# Mutating an antibody Fv against holo-[acyl-carrier-protein] synthase

The target was holo-[acyl-carrier-protein] synthase: MILGIGVDSIEISRVVKAMEKEYFVHRIFTEKERAEMEHAKRRGASDFAGKEAVVKAFGTGFAGIDACEVEILRRESGAPYVTLYGAARKKAEEMGITDWKISITNTKEVATAFVIAVADDVKE

The starting Fv, numbered sequentially along each chain: VH: QVQLVQSGAEVKKPGASVKVSCKAFGYTFTTHNIHWVRQAPGQGLEWVGWINPYSGETRYAQKFQGRVTMTRDTSISTAYMELSRLRSDDTAVYYCARLVLTMYPKMDSWGQGTMVTVSS VL: DIQMTQSPSSVSASVGDRVTIACQASQYILKYLNWYQQRPGKAPQLLIYAGSQLYSGVPSRFSGSGSGTDFTLTINSLQPEDFATYYCQQTLDDPLTFGGGTKLEIK

Backbone model:
């Protein structure tokens, strides 16, 4: 069951420019995300869009949720996935969200993230 | 309800120091940085710096470096700003504000302000 | 440091008017722009964060727009309590600089 949908697009160069600020990077990105983008700064823009899309799927914006509580990483396949912590995790539990589907696409200039918040069927 | 309550007005002579307090109510004091902002009479808002109440870490605007010290006492949920070697142009209302540090930071709660007057 | 330029420095208007206040950043700040209202003798109060997001309890006649470097606060159908000074603030990086303010006066 689909419980929420979020989409966000952002100009890659503007996020990469903002990432020159130490406080921005540490405020927005987890240690794992920073490690993944060490040699791929443009991934920061994709992850930023992903975080925005997840928060939009909640329907409440970032009120009471730290950006680091919404983590966007890549599997071995390169596919993005969402992990939630703290208040973001509690919010998802309150809404009955059990999984996140995410897709990210980039042009030279724009990163776009699309997410679906889902409730899995009960098996047991 | 979140509330920041500041200490009362101060009158000081040039060369003295002043210490302003900011007591937090209605939230866990250590979860958000406290920022200090001042406003000279008839003038705009000027950022002074912040303290992280959890760690005690501080950051000051370059203009105030060496003259300002921010501290806190977590046992009474109180932040302090001390400004030394006061000059007449330090006459201002000094505000504390809570910064909610999310993806889009905001100062969503402000103290009532503390007037500091520096005169001969 | 990121410099914030507000215009106009003051504006006279009547109850019921629409007022627009501009704020320009010296560099791109994405949507890291807040608006505050300060009534005479009072502390500032948050109106808008993230460029356009209305803070809880703020009347819908207030709106924010813009991104990057150019931002606008709009007040639709001005009310008597809206006569105050308005400040923009960038929150991308320390120091969290404010605009010079725009004083909204009754005509």
């Amino acid at each position: 069951m689909i419980l929420g949908i979020g989409v966000d697009s952002i100009e890659i160069s503007r996020v990469v420019k903002a990432m020159e600020k130490e406080y921005f990077v540490h405020r927005i990105f987890t240690e794992k995300e920073r490690a993944e983008m060490e040699h791929a700064k443009r991934r920061g823009a994709s992850d930023f869009a992903g975080k925005e899309a997840v928060v939009k799927a909640f329907g409440t914006g970032f009120a009471g949720i730290d950006a680091c509580e919404v983590e966007i990483l890549r599997r071995e396949s390169g596919a993005p996935y969402v992990t939630l912590y703290g208040a973001a995790r509690k919010k998802a539990e309150e809404m009955g969200i059990t999984d996140w589907k995410i897709s990210i696409t980039n042009t030279k200039e724009v990163a776009t993230a699309f997410v679906i918040a889902v409730a899995d069927d009960v098996k047991e | 309800q979140v509330q920041l309550v500041q200490s009362g007005a101060e009158v000081k002579k040039p060369g003295a120091s002043v210490k302003v307090s900011c007591k937090a109510f209605g939230y866990t004091f250590t979860t958000h940085n406290i920022h200090w902002v001042r406003q000279a009479p008839g003038q705009g808002l000027e950022w002074v710096g912040w303290i992280n109440p959890y760690s005690g870490e501080t950051r000051y605007a370059q203009k105030f470096q060496g003259r300002v010290t921010m501290t806190r006492d977590t046992s009474i949920s109180t932040a302090y700003m001390e400004l030394s070697r006061l000059r007449s142009d330090d006459t201002a209302v000094y505000y504390c504000a809570r910064l909610v540090l999310t993806m889009y930071p905001k100062m969503d709660s402000w103290g009532q302000g503390t007037m500091v007057t520096v005169s001969s | 440091d990121i410099q914030m330029t507000q215009s106009p420095s003051s504006v006279s208007a009547s109850v019921g008017d629409r007022v627009t206040i501009a704020c320009q950043a010296s560099q791109y700040i994405l949507k890291y722009l807040n608006w505050y209202q300060q009534r005479p003798g009072k502390a500032p109060q948050l109106l808008i964060y993230a460029g356009s997001q209305l803070y809880s309890g703020v009347p819908s006649r207030f709106s924010g727009s813009g991104s990057g470097t150019d931002f606008t606060l709009t007040i639709n159908s001005l009310q008597p309590e809206d006569f105050a000074t308005y400040y923009c603030q960038q929150t991308l990086d320390d120091p969290l600089t404010f605009g010079g303010g725009t004083k909204l006066e009754i005509k």

All structures and binding effects here were computed, and none was measured.

## 1. Light L92V

Light Leu92, in CDR-L3, rested against target Phe24 and hydrogen-bonded through its backbone to target Arg27. When it came to L92V, predicted binding got far worse. The variant could not be placed reliably on the target, so its contacts were unknown, but the shorter, β-branched valine may have been unable to reach Phe24. The starting Fv remained the working design.

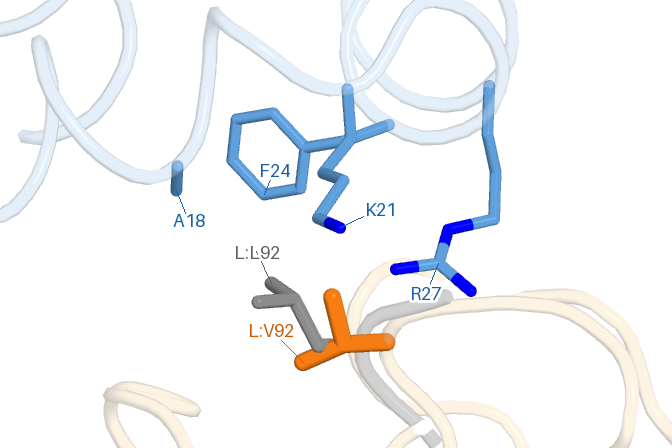
Light L92V, with the old side chain in gray, the new one in orange, and target Ala18, Lys21, Phe24 and Arg27 in blue. Throughout, dashed lines are the polar contacts of just the one model drawn; a bond that most other predictions lack is treated as absent in the text.

## 2. Heavy Y104L

Heavy Tyr104, in CDR-H3, lay against target Glu52 and hydrogen-bonded to it. As a result of Y104L, computed affinity fell sharply, and the mutation was dropped. No dependable complex emerged. Leucine has neither a ring nor a hydroxyl, so it probably made a poor partner for the carboxylate.

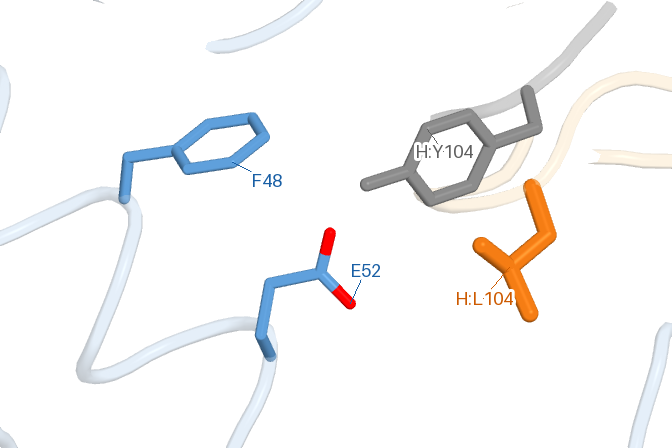
Heavy Y104L beside target Phe48 and Glu52.

## 3. Heavy T102Y and light L30T

Heavy Thr102 in CDR-H3 touched target Ile65, while light Leu30 in CDR-L1 touched target Arg14 and Phe24. Predicted affinity after T102Y and L30T stood far below that of the working design, and neither was kept. The binding geometry was uncertain. A bulky tyrosine could have crowded the heavy loop, or threonine could have weakened the light chain's hydrophobic contact.

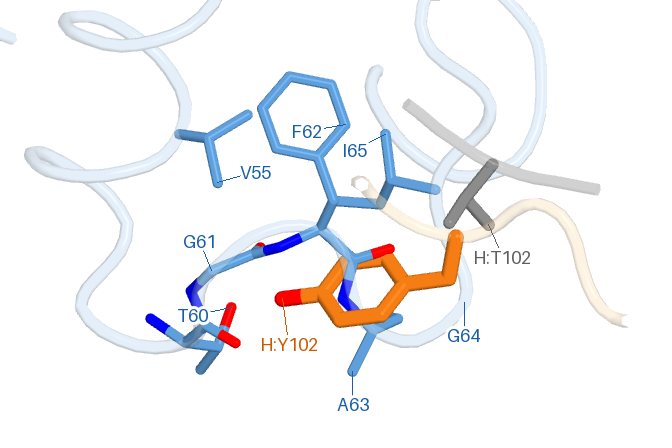
Heavy T102Y, overlaid on the earlier design's pose, near target Val55, Phe62 and Ile65.

## 4. Heavy L101G

Heavy Leu101, in CDR-H3, leaned on target Arg27. The L101G variant was predicted to gain a great deal of affinity and became the working design.

Glycine made no lasting contact itself, but its neighbor, heavy Thr102, gained hydrogen bonds to target Asp66, to the backbone of target Ala67 and, through its own backbone, to Arg27. Less bulk and a freer backbone plausibly let the loop settle into a better position.

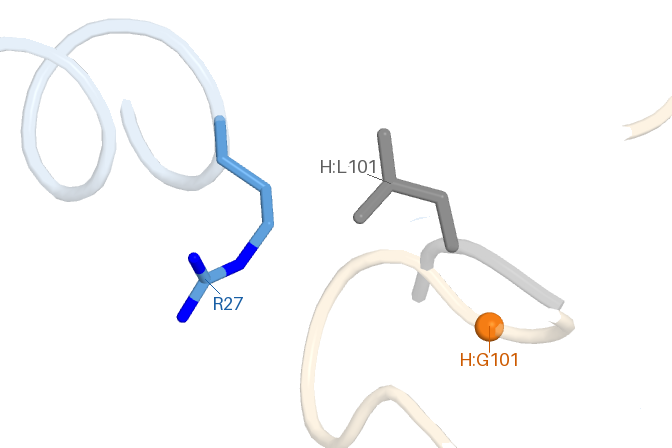
Heavy L101G next to target Arg27.

## 5. Heavy M103T and light D93S

Heavy Met103 in CDR-H3 sat among target Phe48, Glu52, Phe62 and Ala67, and light Asp93 in CDR-L3 touched target Lys21. The expected effect of M103T with D93S was much weaker binding, so both were discarded.

Heavy Thr103 touched target Ile28 and Ala67 and hydrogen-bonded to the Ala67 backbone, which heavy Thr102 no longer did. Light Ser93 still met Lys21. Elsewhere, heavy Tyr104 reached Phe62 and light Lys31 formed a salt bridge with Glu52. Threonine may have been too small and polar for this largely hydrophobic pocket, though losing a negative charge beside Lys21 could also have hurt.

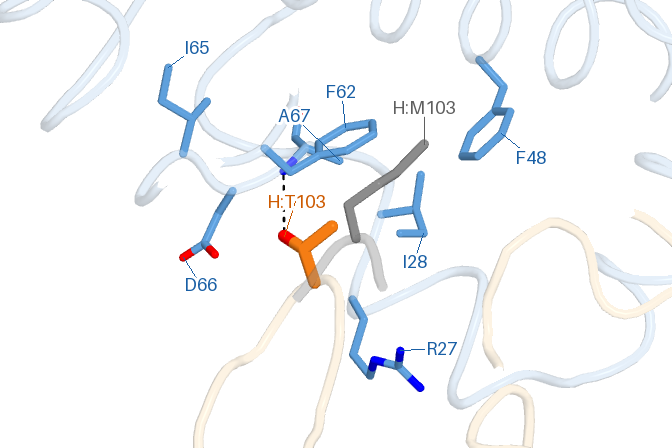
Heavy M103T among target Ile28, Phe48, Phe62 and Ala67.

## 6. Light Y32F and Q53N

Light Tyr32 in CDR-L1 contacted target Phe24, whereas light Gln53 in CDR-L2 had no consistent partner. Taken as a pair, Y32F and Q53N were predicted to bind less tightly than the working design and were left behind.

Light Phe32 kept Phe24 and added target Phe48, heavy Tyr104 picked up target Phe62, and light Asn53 stayed unengaged. These contacts did not explain the decline.

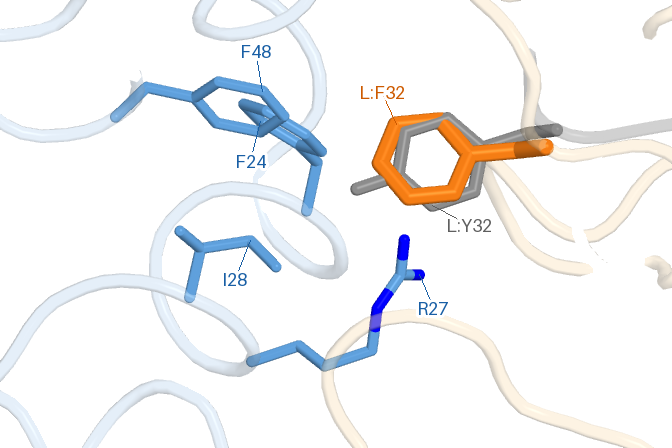
Light Y32F with target Phe24, Arg27, Ile28 and Phe48.

## 7. Heavy Y104V

This step put valine in place of heavy Tyr104, which was still hydrogen-bonded to target Glu52 and pressed against it. With Y104V, modelled binding got far worse, so tyrosine stayed. There was no trustworthy pose to inspect. Like leucine, valine presumably offered the glutamate no polar partner.

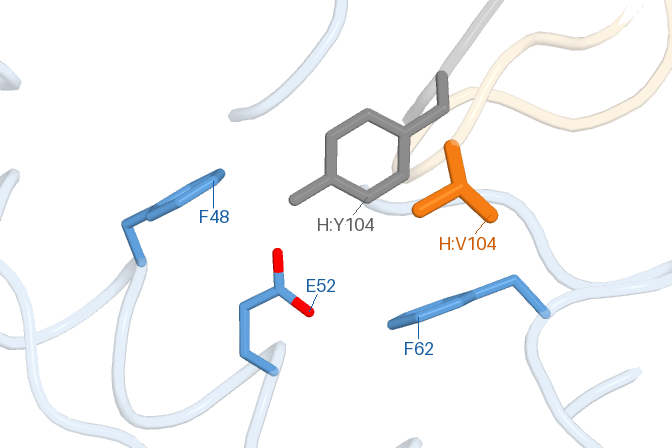
Heavy Y104V near target Phe48, Glu52 and Phe62.

## 8. Light Y28D and L30V

In CDR-L1, light Tyr28 and Leu30 both lay against target Arg14, with Leu30 also touching target Phe24. As a result of Y28D and L30V, predicted affinity dropped steeply, and the pair was rejected.

The pose was too uncertain to show whether aspartate paired with Arg14. Both side chains became smaller, so lost packing was a reasonable suspect at either position.

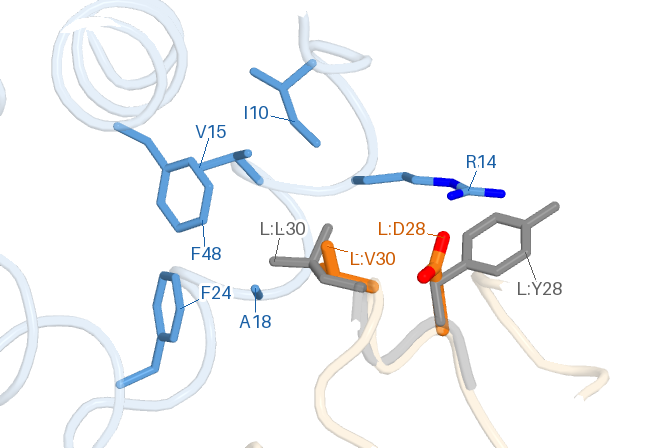
Light Y28D and L30V facing target Arg14, Ala18 and Phe24.

## 9. Heavy Y104R and light L92M

Heavy Tyr104 engaged target Glu52. Light Leu92 now touched target Ala18 as well as Phe24, and its backbone bonded to target Arg27. Computed affinity after Y104R and L92M stood far below that of the working design, which was retained.

No convincing pose was found. Arginine could in principle have paired with Glu52, but two flexible side chains may have fitted less snugly than the originals. Their separate effects were unknown.

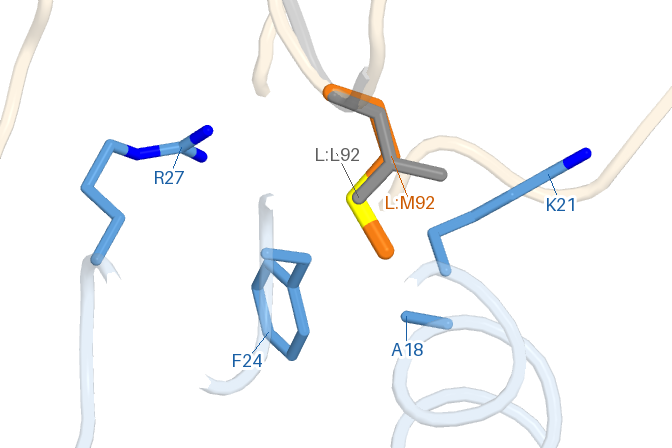
Light L92M, superimposed on the earlier design's pose, with target Ala18, Lys21, Phe24 and Arg27.

## 10. Heavy R59F and light L30I

Heavy Arg59 in CDR-H2 only grazed target Tyr23, while light Leu30 sat against target Arg14 and Phe24. The R59F and L30I variant was predicted to lose much of its affinity and was set aside.

Heavy Phe59 found no stable contact, and light Ile30 kept Phe24 but lost Arg14. A salt bridge between light Lys31 and target Glu52 did not compensate. Branching closer to the backbone may have spoiled the fit at light position 30, although R59F could have shared the blame.

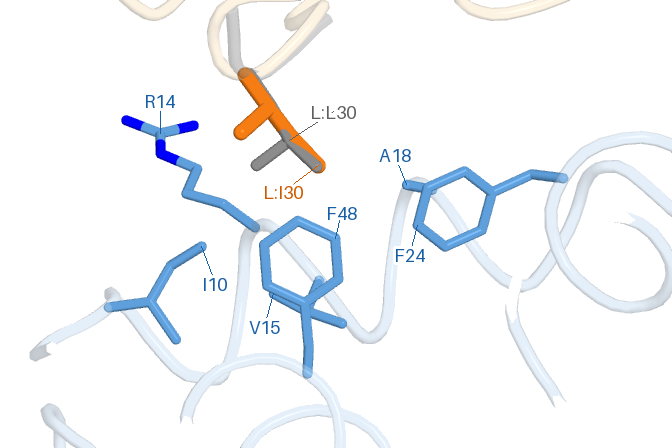
Light L30I near target Arg14, Val15, Ala18 and Phe24.

## 11. Light Y28F and L30N

These mutations replaced light Tyr28, which touched target Arg14, and light Leu30, which spanned Arg14 and target Phe24. The expected effect of Y28F with L30N was far weaker binding, and neither went forward.

The complex could not be modelled with confidence. Putting polar asparagine against Phe24 seemed the likelier problem, but loss of the tyrosine hydroxyl was not tested separately.

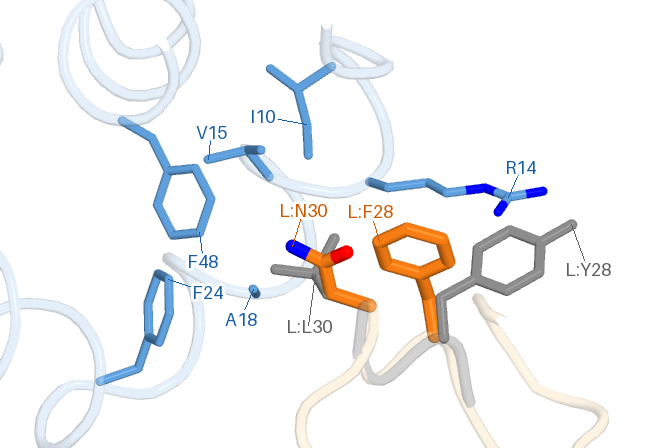
Light Y28F and L30N, laid over the earlier design's pose, by target Arg14, Ala18 and Phe24.

## 12. Heavy Y104F

Y104F removed only the hydroxyl from heavy Tyr104, the hydrogen-bond partner of target Glu52. Taken alone, it was predicted to make the Fv bind far less tightly than the working design, so it was not adopted.

Heavy Phe104 still lay against Glu52, but without the hydrogen bond, and light Lys31 formed a salt bridge to that glutamate. Heavy Thr102 also lost its bonds to target Arg27 and Asp66. The ring was apparently insufficient: the hydroxyl may have both anchored Glu52 and positioned the surrounding loop.

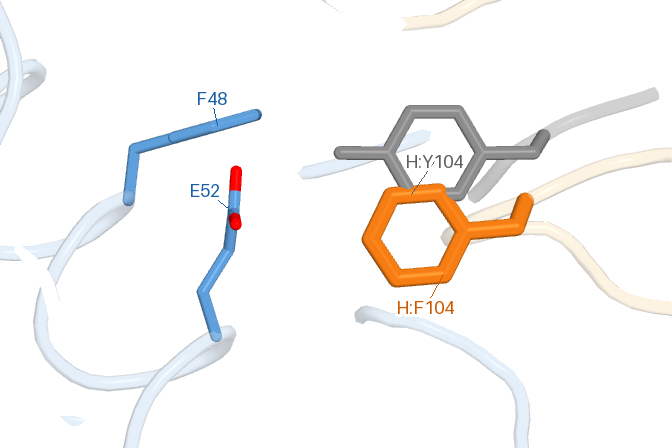
Heavy Y104F alongside target Phe48 and Glu52.

## 13. Light Y28Q and D94E

Light Tyr28 rested on target Arg14, and light Asp94 in CDR-L3 on target Tyr23. When it came to Y28Q with D94E, predicted binding got better, and both entered the working design.

Light Gln28 stayed against Arg14 and added a hydrogen bond to its backbone, while light Glu94 kept Tyr23. Light Asp93 gained a salt bridge to target Lys21, although light Leu92 lost its backbone bond to target Arg27. The new polar contacts probably outweighed that loss, but neither mutation could be credited alone.

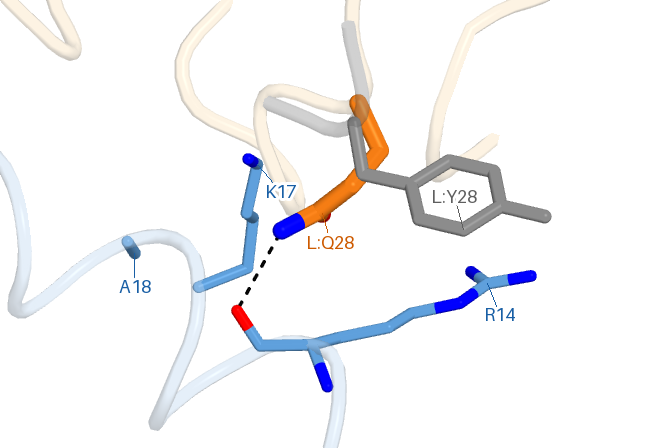
Light Y28Q with target Arg14, Lys17 and Ala18.

## 14. Heavy M103L and K106L

Heavy Met103 contacted target Ile28, Phe48, Glu52, Phe62 and Ala67. Heavy Lys106, also in CDR-H3, had no regular partner. As a result of M103L and K106L, computed affinity increased, and both were carried forward.

Heavy Leu103 sat against target Phe62, Ile65 and Ala67, and heavy Leu106 reached target Ala63. The backbones of heavy Thr102 and Leu103 both hydrogen-bonded to that of Ile65. Light Tyr32 gained target Phe48, and light framework Tyr49 bonded to the Phe62 backbone. Together, the leucines seemed to seat CDR-H3 more closely along the target's largely nonpolar loop.

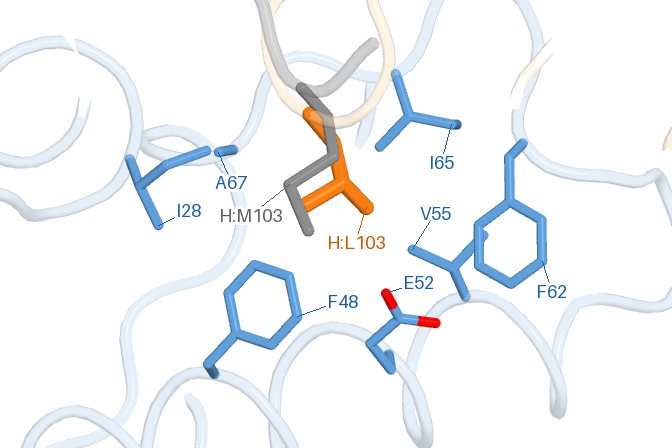
Heavy M103L among target Phe48, Phe62, Ile65 and Ala67.

## What the predictions favored

The best design, predicted to bind far better than the start, carried heavy L101G, M103L and K106L with light Y28Q and D94E: VH: QVQLVQSGAEVKKPGASVKVSCKAFGYTFTTHNIHWVRQAPGQGLEWVGWINPYSGETRYAQKFQGRVTMTRDTSISTAYMELSRLRSDDTAVYYCARLVGTLYPLMDSWGQGTMVTVSS VL: DIQMTQSPSSVSASVGDRVTIACQASQQILKYLNWYQQRPGKAPQLLIYAGSQLYSGVPSRFSGSGSGTDFTLTINSLQPEDFATYYCQQTLDEPLTFGGGTKLEIK

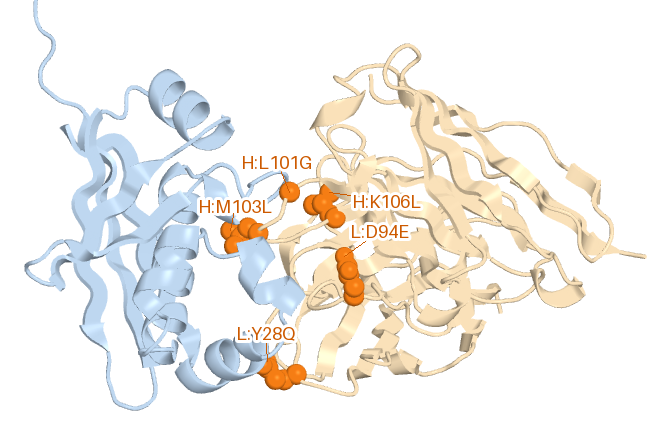
The final complex, with the target in pale blue, the binder in pale orange and side chains differing from the start as orange spheres.

On the heavy chain, the predictions favored glycine at 101, Thr102 hydrogen-bonding to target Arg27 and the Ile65–Ala67 stretch, and Tyr104 offering its hydroxyl to target Glu52. Leucines at 103 and 106, tested together, suited the target loop around Phe62.

On the light chain, they favored Leu30, Tyr32 and Leu92 packed around target Phe24. Polar residues flanked that patch: Gln28 at target Arg14, Asp93 at target Lys21 and Glu94 at target Tyr23.

The clearest things to avoid were replacing heavy Tyr104, even with phenylalanine, and shortening light Leu92 to valine. Every change to light Leu30 also fared badly, as did tyrosine at heavy 102 and threonine at heavy 103, though each of those came with a second mutation.